Substitutions in an antibody Fv against a bacterial transcriptional regulator

The surface covered by this antibody ran from the end of one target helix, through loops and short strands, onto the face of another helix. The target was a DNA-binding transcriptional regulator from Gammaproteobacteria. Every structure and outcome described here was computed, and none was measured.

Target sequence: MDIFISKKMRNFILLAQTNNIARAAEKIHMTASPFGKSIAALEEQIGYTLFTRKDNNISLNKAGQELYQKLFPVYQRLSAIDNEIHNSGRRSREIG

Starting Fv: VH: EVQLVQSGAEVKKPGESLKISCKGSGYTFARSVIGWVRQMPGKGLEWMGYIRLVFDVTRYSEKFKVQVTISADKSISTAYLQWSSLKASDTAMYYCARDMPGRKDEGGMDVWGQGTLVTVSS VL: DIVMTQTPLSLSVTPGQPASISCRSSQSVVNGDGINYLHWYLQKPGQSPQLLIYEASNRASGVPDRFSGSGSGTDFTLKISRVEAEDVGVYYCMQDEEYPYTFGQGTKVEIK

Numbering is sequential along each chain, and binder residues are marked heavy or light. At the start, heavy CDR-H2 covered target I46 and Y48 and the helical residues A63, E66, L67 and K70. Light CDR-L3 surrounded target K62, while light CDR-L1 reached the strand at target T52. Each mutant was made from the best design so far, initially the starting Fv.

1. Heavy R52→A came with light Y101→S. The arginine had lain against target Y48, A63 and E66, forming a salt bridge with E66, and the tyrosine had rested on target K62. Predicted affinity stood far below that of the starting design. The mutant could not be placed reliably, probably because both chains had lost large contacting side chains.

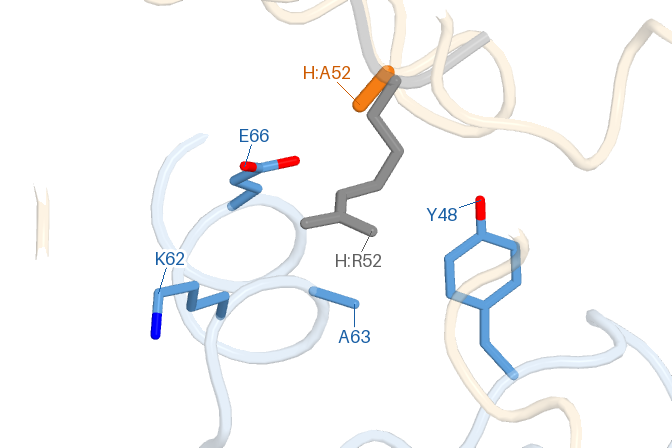
Heavy R52→A laid onto the earlier pose near target Y48, K62, A63 and E66, with the old side chain gray, the new one orange and target residues blue. Only one of the repeated predictions is pictured each time, with dashes for its possible hydrogen bonds; some don't hold up in repeat predictions, and the text doesn't count them.

2. Heavy F55→Y was paired with light N31→L. The phenylalanine had nestled among target I46, A63 and L67, its backbone hydrogen-bonded to K70, while the asparagine had no stable contact. Computed affinity was much lower than at the start. No dependable pose emerged. A hydroxyl might have suited that nonpolar patch poorly, but the pairing left the cause open.

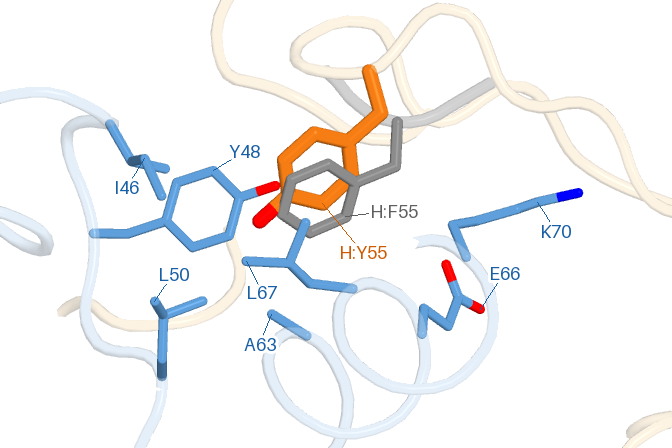
Heavy F55→Y with target residues including I46, A63, L67 and K70.

3. Light G32→P replaced a glycine that grazed target T52, R53 and K54. Binding was predicted to be about on par with the starting design, which was retained. The proline brushed only target K54, suggesting that this peripheral spot tolerated a rigid residue without profiting from it.

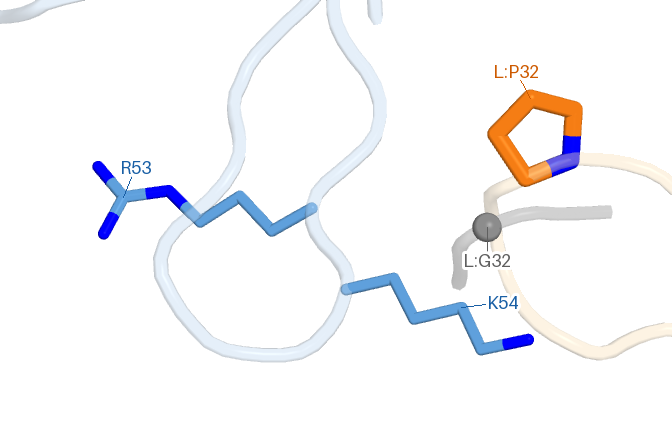
Light G32→P beside target R53 and K54.

4. Heavy V57→E and light Y101→Q replaced residues lying against target E66 and K70, and against target K62, respectively. This form was modelled to grip the target far less tightly. Its placement was uncertain, though repulsion from target E66 and loss of the ring beside K62 were both plausible causes.

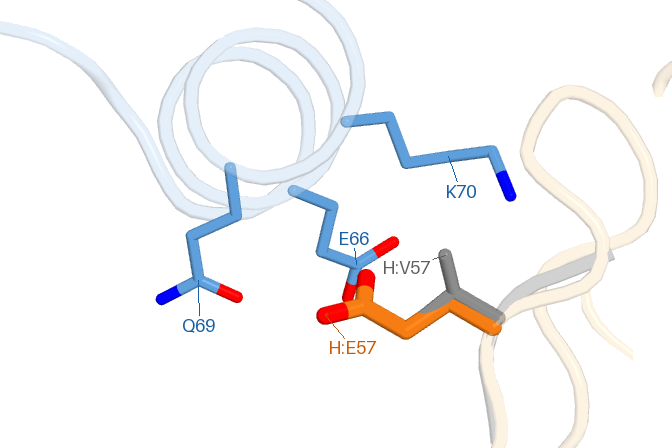
Heavy V57→E laid onto the earlier pose near target E66, Q69 and K70.

5. Heavy V33→T changed a CDR-H1 valine that only skimmed target Y48. The predicted outcome was a gain of affinity, making this the best design so far. The threonine hydrogen-bonded to target Y48, and heavy R31 gained a hydrogen bond to the backbone of target Q45. Threonine has nearly the shape of valine, so it probably supplied a polar partner without disturbing the fit.

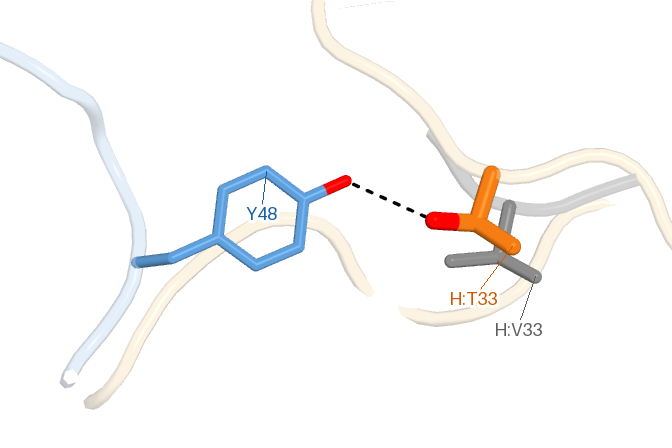
Heavy V33→T beside target Y48.

6. Heavy D105→G and light Y37→E altered CDR-H3 and CDR-L1 residues that had no lasting contact with the target. With both in place, the target was predicted to be engaged better than by the best design so far, and both were carried forward. Neither new residue made steady contact, although light D33 gained a hydrogen bond to the backbone of target R53. The effect may have been indirect, through loop conformation, and could not be assigned to either substitution.

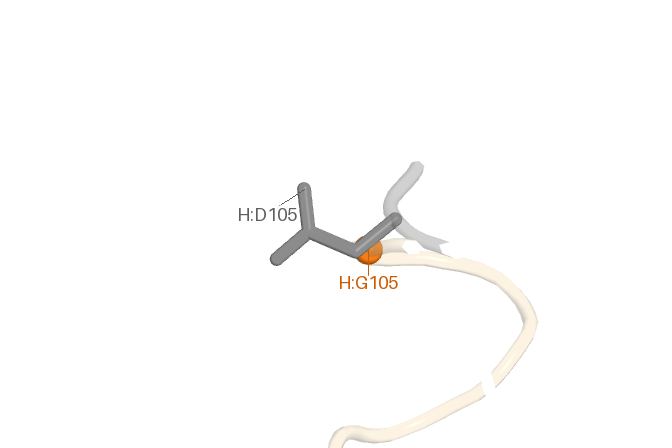
Heavy D105→G, with no target residue near enough to draw.

7. Heavy V54→F accompanied light Y99→D and light Y101→L. The valine had touched target Y48, and both tyrosines had leaned on target K62. Modelled affinity fell far below that of the best design so far. The phenylalanine additionally reached target I46 and the aspartate formed a salt bridge with K62, but the leucine scarcely met K62, and light E97 lost its backbone hydrogen bond to it. A charge pair apparently could not make up for the aromatic wrapping of the lysine, though the bulkier heavy F54 may also have mattered.

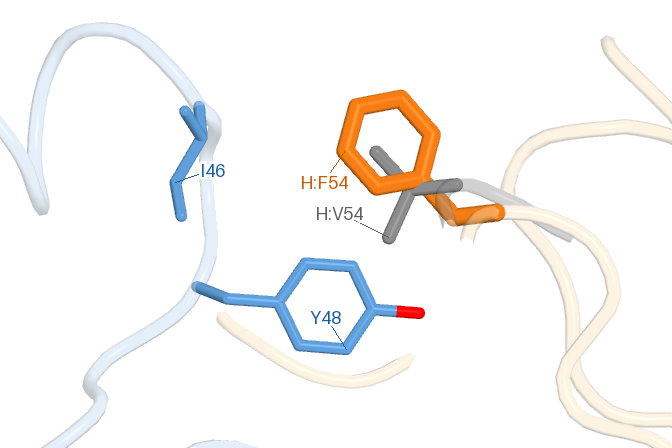
Heavy V54→F beside target I46 and Y48.

8. Heavy S32→I, light D33→K and light Y101→F came together. The serine had grazed target Y48, the aspartate had touched target T52 and bonded to the R53 backbone, and the tyrosine had flanked target K62. Against the best design so far, predicted affinity was much lower. Those side-chain contacts survived, but the bond to target R53 vanished and heavy P101 came away from target Y48. A lysine near target R53 and K54 may have been electrostatically unfavorable, although it was not tested alone.

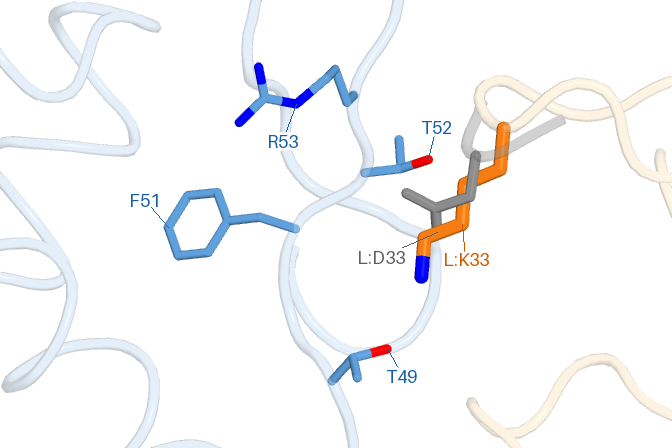
Light D33→K with target T49, F51, T52 and R53.

9. Heavy K104→D and light G32→M replaced residues in glancing contact with target T49 and with target T52 to K54, respectively. The mutant was expected to bind more loosely than the best design so far. The aspartate found no stable partner, and the methionine settled on target T52. Heavy R31 lost its bond to target Q45 and light Y101 its packing against target K62, hinting at a shift across the interface.

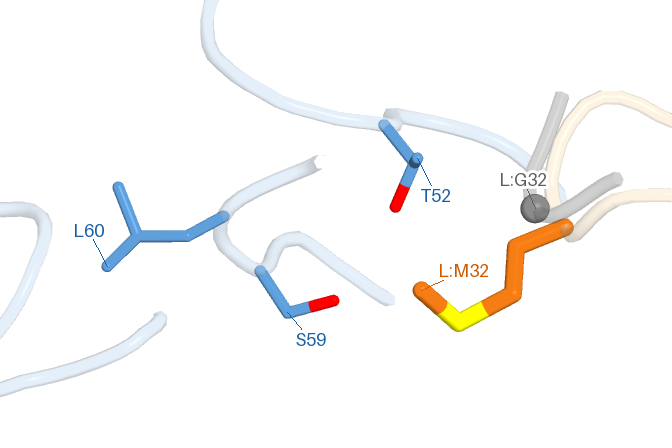
Light G32→M with target T52, S59 and L60.

10. Heavy V54→I, P101→D and G102→N were combined. The valine and proline had both rested on target Y48, while the glycine had no regular contact. This form was predicted to grip more tightly and became the best design so far. Heavy I54 spanned target I46 and Y48, and heavy D101 formed a salt bridge with target K62. Heavy N102 bonded through its backbone to target T49, lay against N61 and A63, and hydrogen-bonded to the A63 backbone. Heavy R103 now bonded to the target G47 backbone and covered Y48, to which heavy T33 added a backbone bond. Fuller engagement of CDR-H3 seemed the likely reason, though no single substitution could be credited.

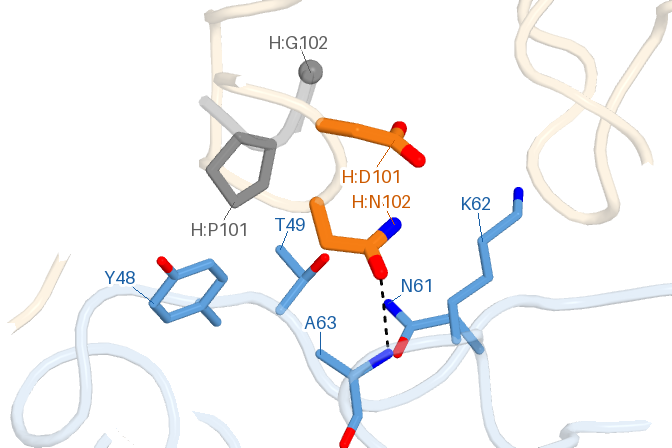
Heavy G102→N and P101→D near target Y48, T49, N61, K62 and A63, with the old binder laid onto the new pose.

11. Light D33→G was joined by light D96→L. The first aspartate had held target T52 and the R53 backbone, and the second had bonded through its own backbone to target K62. With these in place, modelled engagement was worse than for the best design so far. Both positions kept only faint contact. Heavy N102 gained packing against target Y48, but the heavy D101 salt bridge disappeared, as did the bond from heavy R31 to target Q45 and the heavy T33 backbone bond. One or both aspartates may have helped seat the whole Fv.

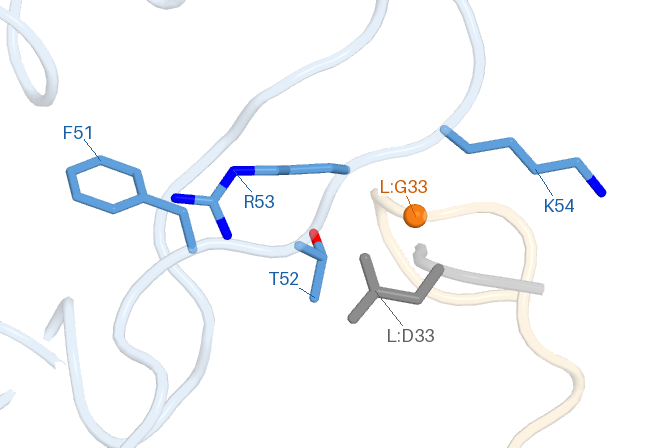
Light D33→G with target F51, T52, R53 and K54.

12. Heavy R52→E, D56→L and D101→K replaced, in order, the salt-bridge partner of target E66, a residue skimming target K70, and the salt-bridge partner of target K62. Computed affinity stood far below that of the best design so far. There was no trustworthy pose to inspect, but the charge reversals would presumably have set like charges face to face.

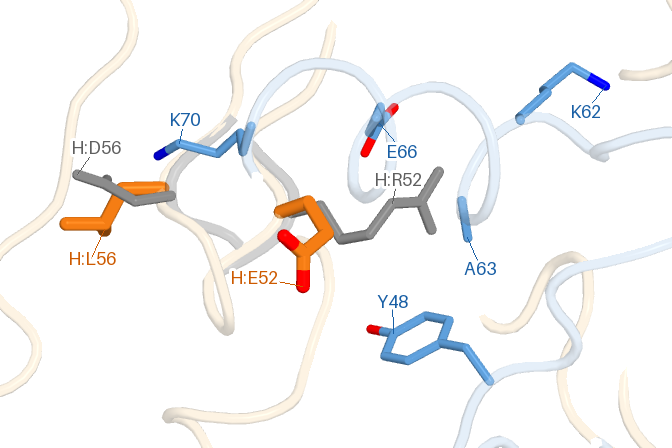
Heavy R52→E and D56→L laid onto the earlier pose near target Y48, K62, A63, E66 and K70.

13. Heavy Y50→H was paired with light G32→E. The tyrosine had hydrogen-bonded to target E66, and the glycine had brushed target T52 to K54. Predicted affinity was much lower than for the best design so far. The histidine made no steady contact, and heavy D101 lost its salt bridge. The glutamate bonded to target T52 and S59, and heavy R31, R103 and K104 gained packing on target I46, G47 and T49, respectively. These additions apparently counted for less than the bonds to target E66 and K62.

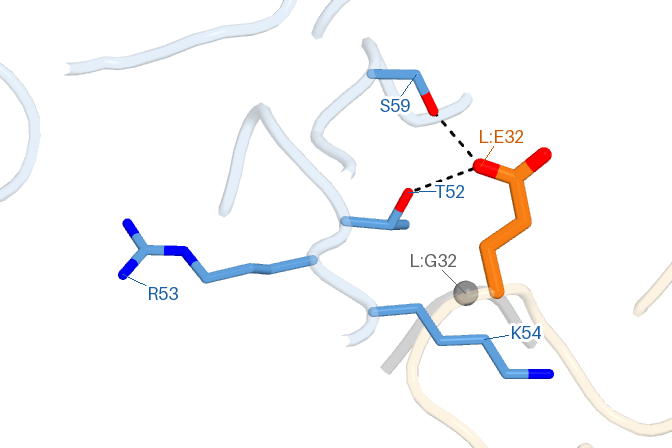
Light G32→E with target T52, R53, K54 and S59.

14. Heavy N102→L and R103→Y came with light G32→K. The asparagine had hydrogen-bonded to target T49 and A63, the arginine to target G47 and Y48, and the glycine had skirted the target strand. Binding was predicted to be looser than for the best design so far. The leucine kept the backbone pairing with target T49, but the other bonds gave way to simple packing. The lysine met target T52, and heavy F55 reached target L50. Exposed backbone here probably favored polar partners over added bulk.

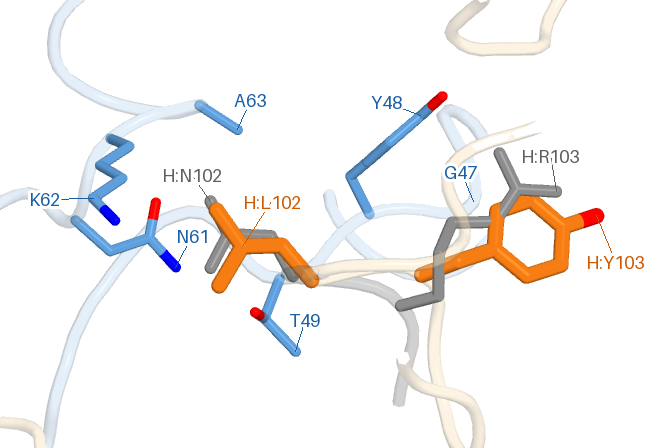
Heavy N102→L and R103→Y with target G47 to T49 and N61 to A63.

15. Heavy F55→Y, this time alone, added a hydroxyl to the ring lying among target I46, A63 and L67. The tyrosine form was computed to grip less tightly than the best design so far. It hydrogen-bonded to the target A63 backbone and touched E66, but left I46. The new bond probably did not repay the lost hydrophobic contact and the cost of burying a hydroxyl.

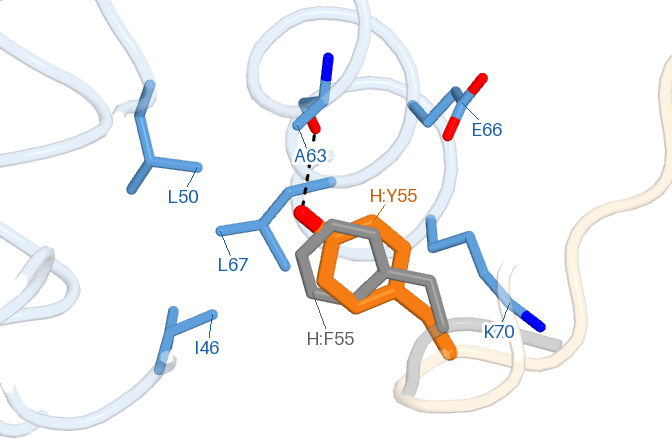
Heavy F55→Y with target I46, L50, A63, E66, L67 and K70.

16. Heavy R31→N accompanied light G32→N and light E97→W. The arginine had bonded to the backbone of target Q45 and I46, the glycine had grazed the target strand, and the glutamate's backbone had bonded to target K62. The prediction was a loss of affinity relative to the best design so far. Heavy N31 kept only a backbone bond to target Y48, light N32 rested on target T52, and light W97 preserved the bond to K62. The shorter reach of heavy N31 was a plausible, unisolated cause.

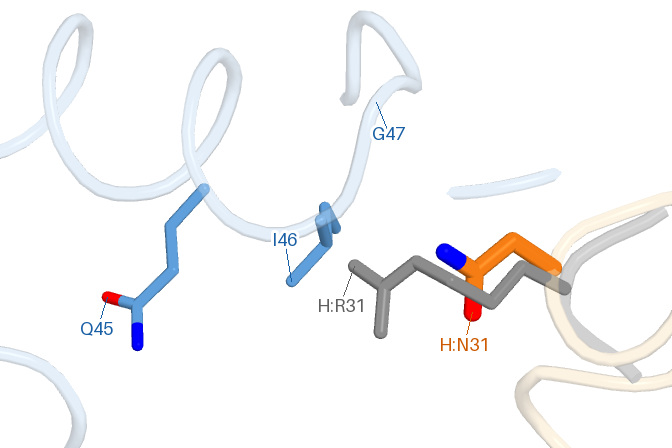
Heavy R31→N with target Q45, I46 and G47.

17. Heavy R52→K, V57→N and N102→L were made together. The arginine had contacted target Y48, A63 and E66, the valine E66 and K70, and the asparagine T49, N61 and A63. With these in place, the target was predicted to be engaged far worse than by the best design so far. The complex could not be modelled with confidence. Lysine may have lacked the flat, hydrogen-bonding surface that arginine offered, but the other substitutions could equally have contributed.

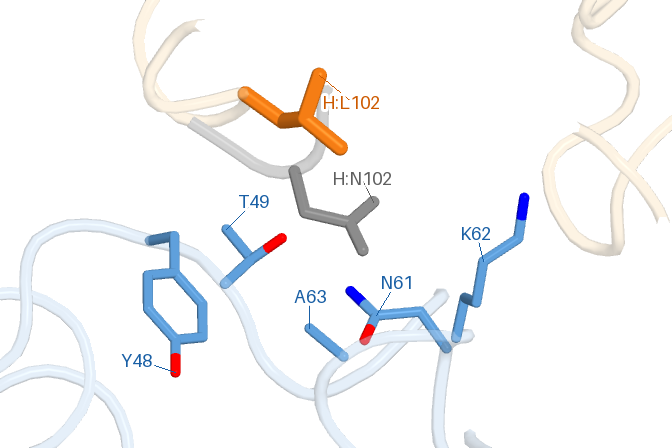
Heavy N102→L with target Y48, T49, N61, K62 and A63.

18. Light N31→D and G32→S changed an asparagine without stable contact and the glycine that skimmed target T52 to K54. Predicted affinity stood below that of the best design so far. The serine hydrogen-bonded to target T52 and the aspartate remained unengaged, so the contacts did not explain the decline.

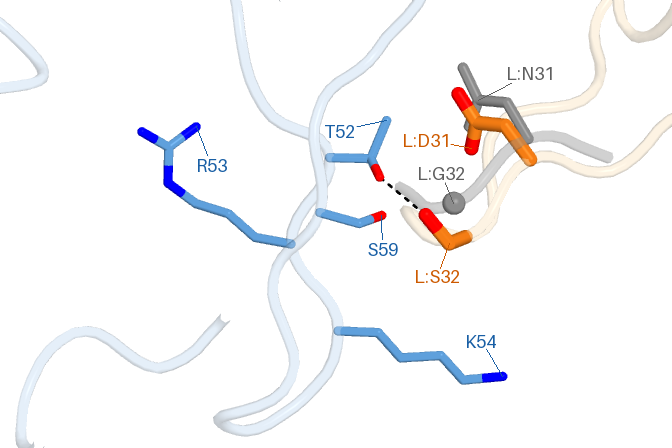
Light G32→S and N31→D with target T52, R53, K54 and S59.

The best design overall was mutant 10, carrying heavy V33→T, V54→I, P101→D, G102→N and D105→G with light Y37→E. Its interface was modelled with confidence, and it was predicted to bind far better than the starting Fv.

Final Fv: VH: EVQLVQSGAEVKKPGESLKISCKGSGYTFARSTIGWVRQMPGKGLEWMGYIRLIFDVTRYSEKFKVQVTISADKSISTAYLQWSSLKASDTAMYYCARDMDNRKGEGGMDVWGQGTLVTVSS VL: DIVMTQTPLSLSVTPGQPASISCRSSQSVVNGDGINELHWYLQKPGQSPQLLIYEASNRASGVPDRFSGSGSGTDFTLKISRVEAEDVGVYYCMQDEEYPYTFGQGTKVEIK

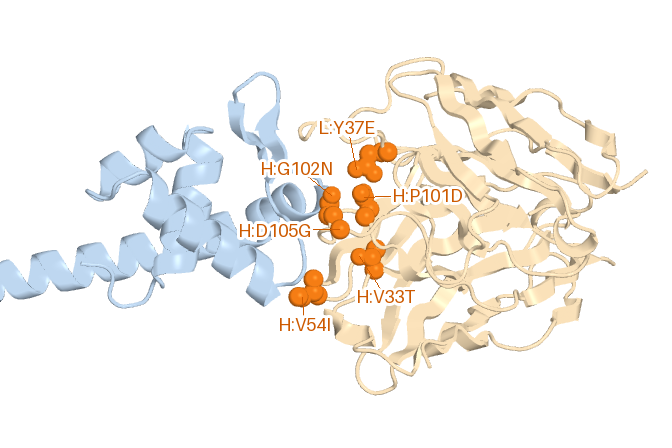
The whole final complex, with the target pale blue, the binder pale orange and side chains that differ from the start as orange spheres.

Taken together, the predictions favored a binder that held target Y48, K62 and E66 at once. On the helical surface, they favored nonpolar heavy I54, F55 and V57, with heavy R52 and Y50 bonding to target E66. Around target Y48 and the nearby backbone, they favored hydrogen-bonding side chains: a small hydroxyl at heavy 33, asparagine at heavy 102, and long arginines at heavy 31 and 103. Target K62 was best served by acidic heavy D101, the rings of light Y99 and Y101, and the backbone of light D96 and E97, while light D33 suited the target strand.

The predictions disfavored a hydroxyl on heavy F55, reversed charges at the salt bridges, and replacement of light Y101. They also gave no reward for building light G32 out toward target T52. Most of these preferences rested on combined substitutions, with the clearest evidence at heavy 33 and 55. Extra contacts tended to be favored only when the existing ones stayed intact.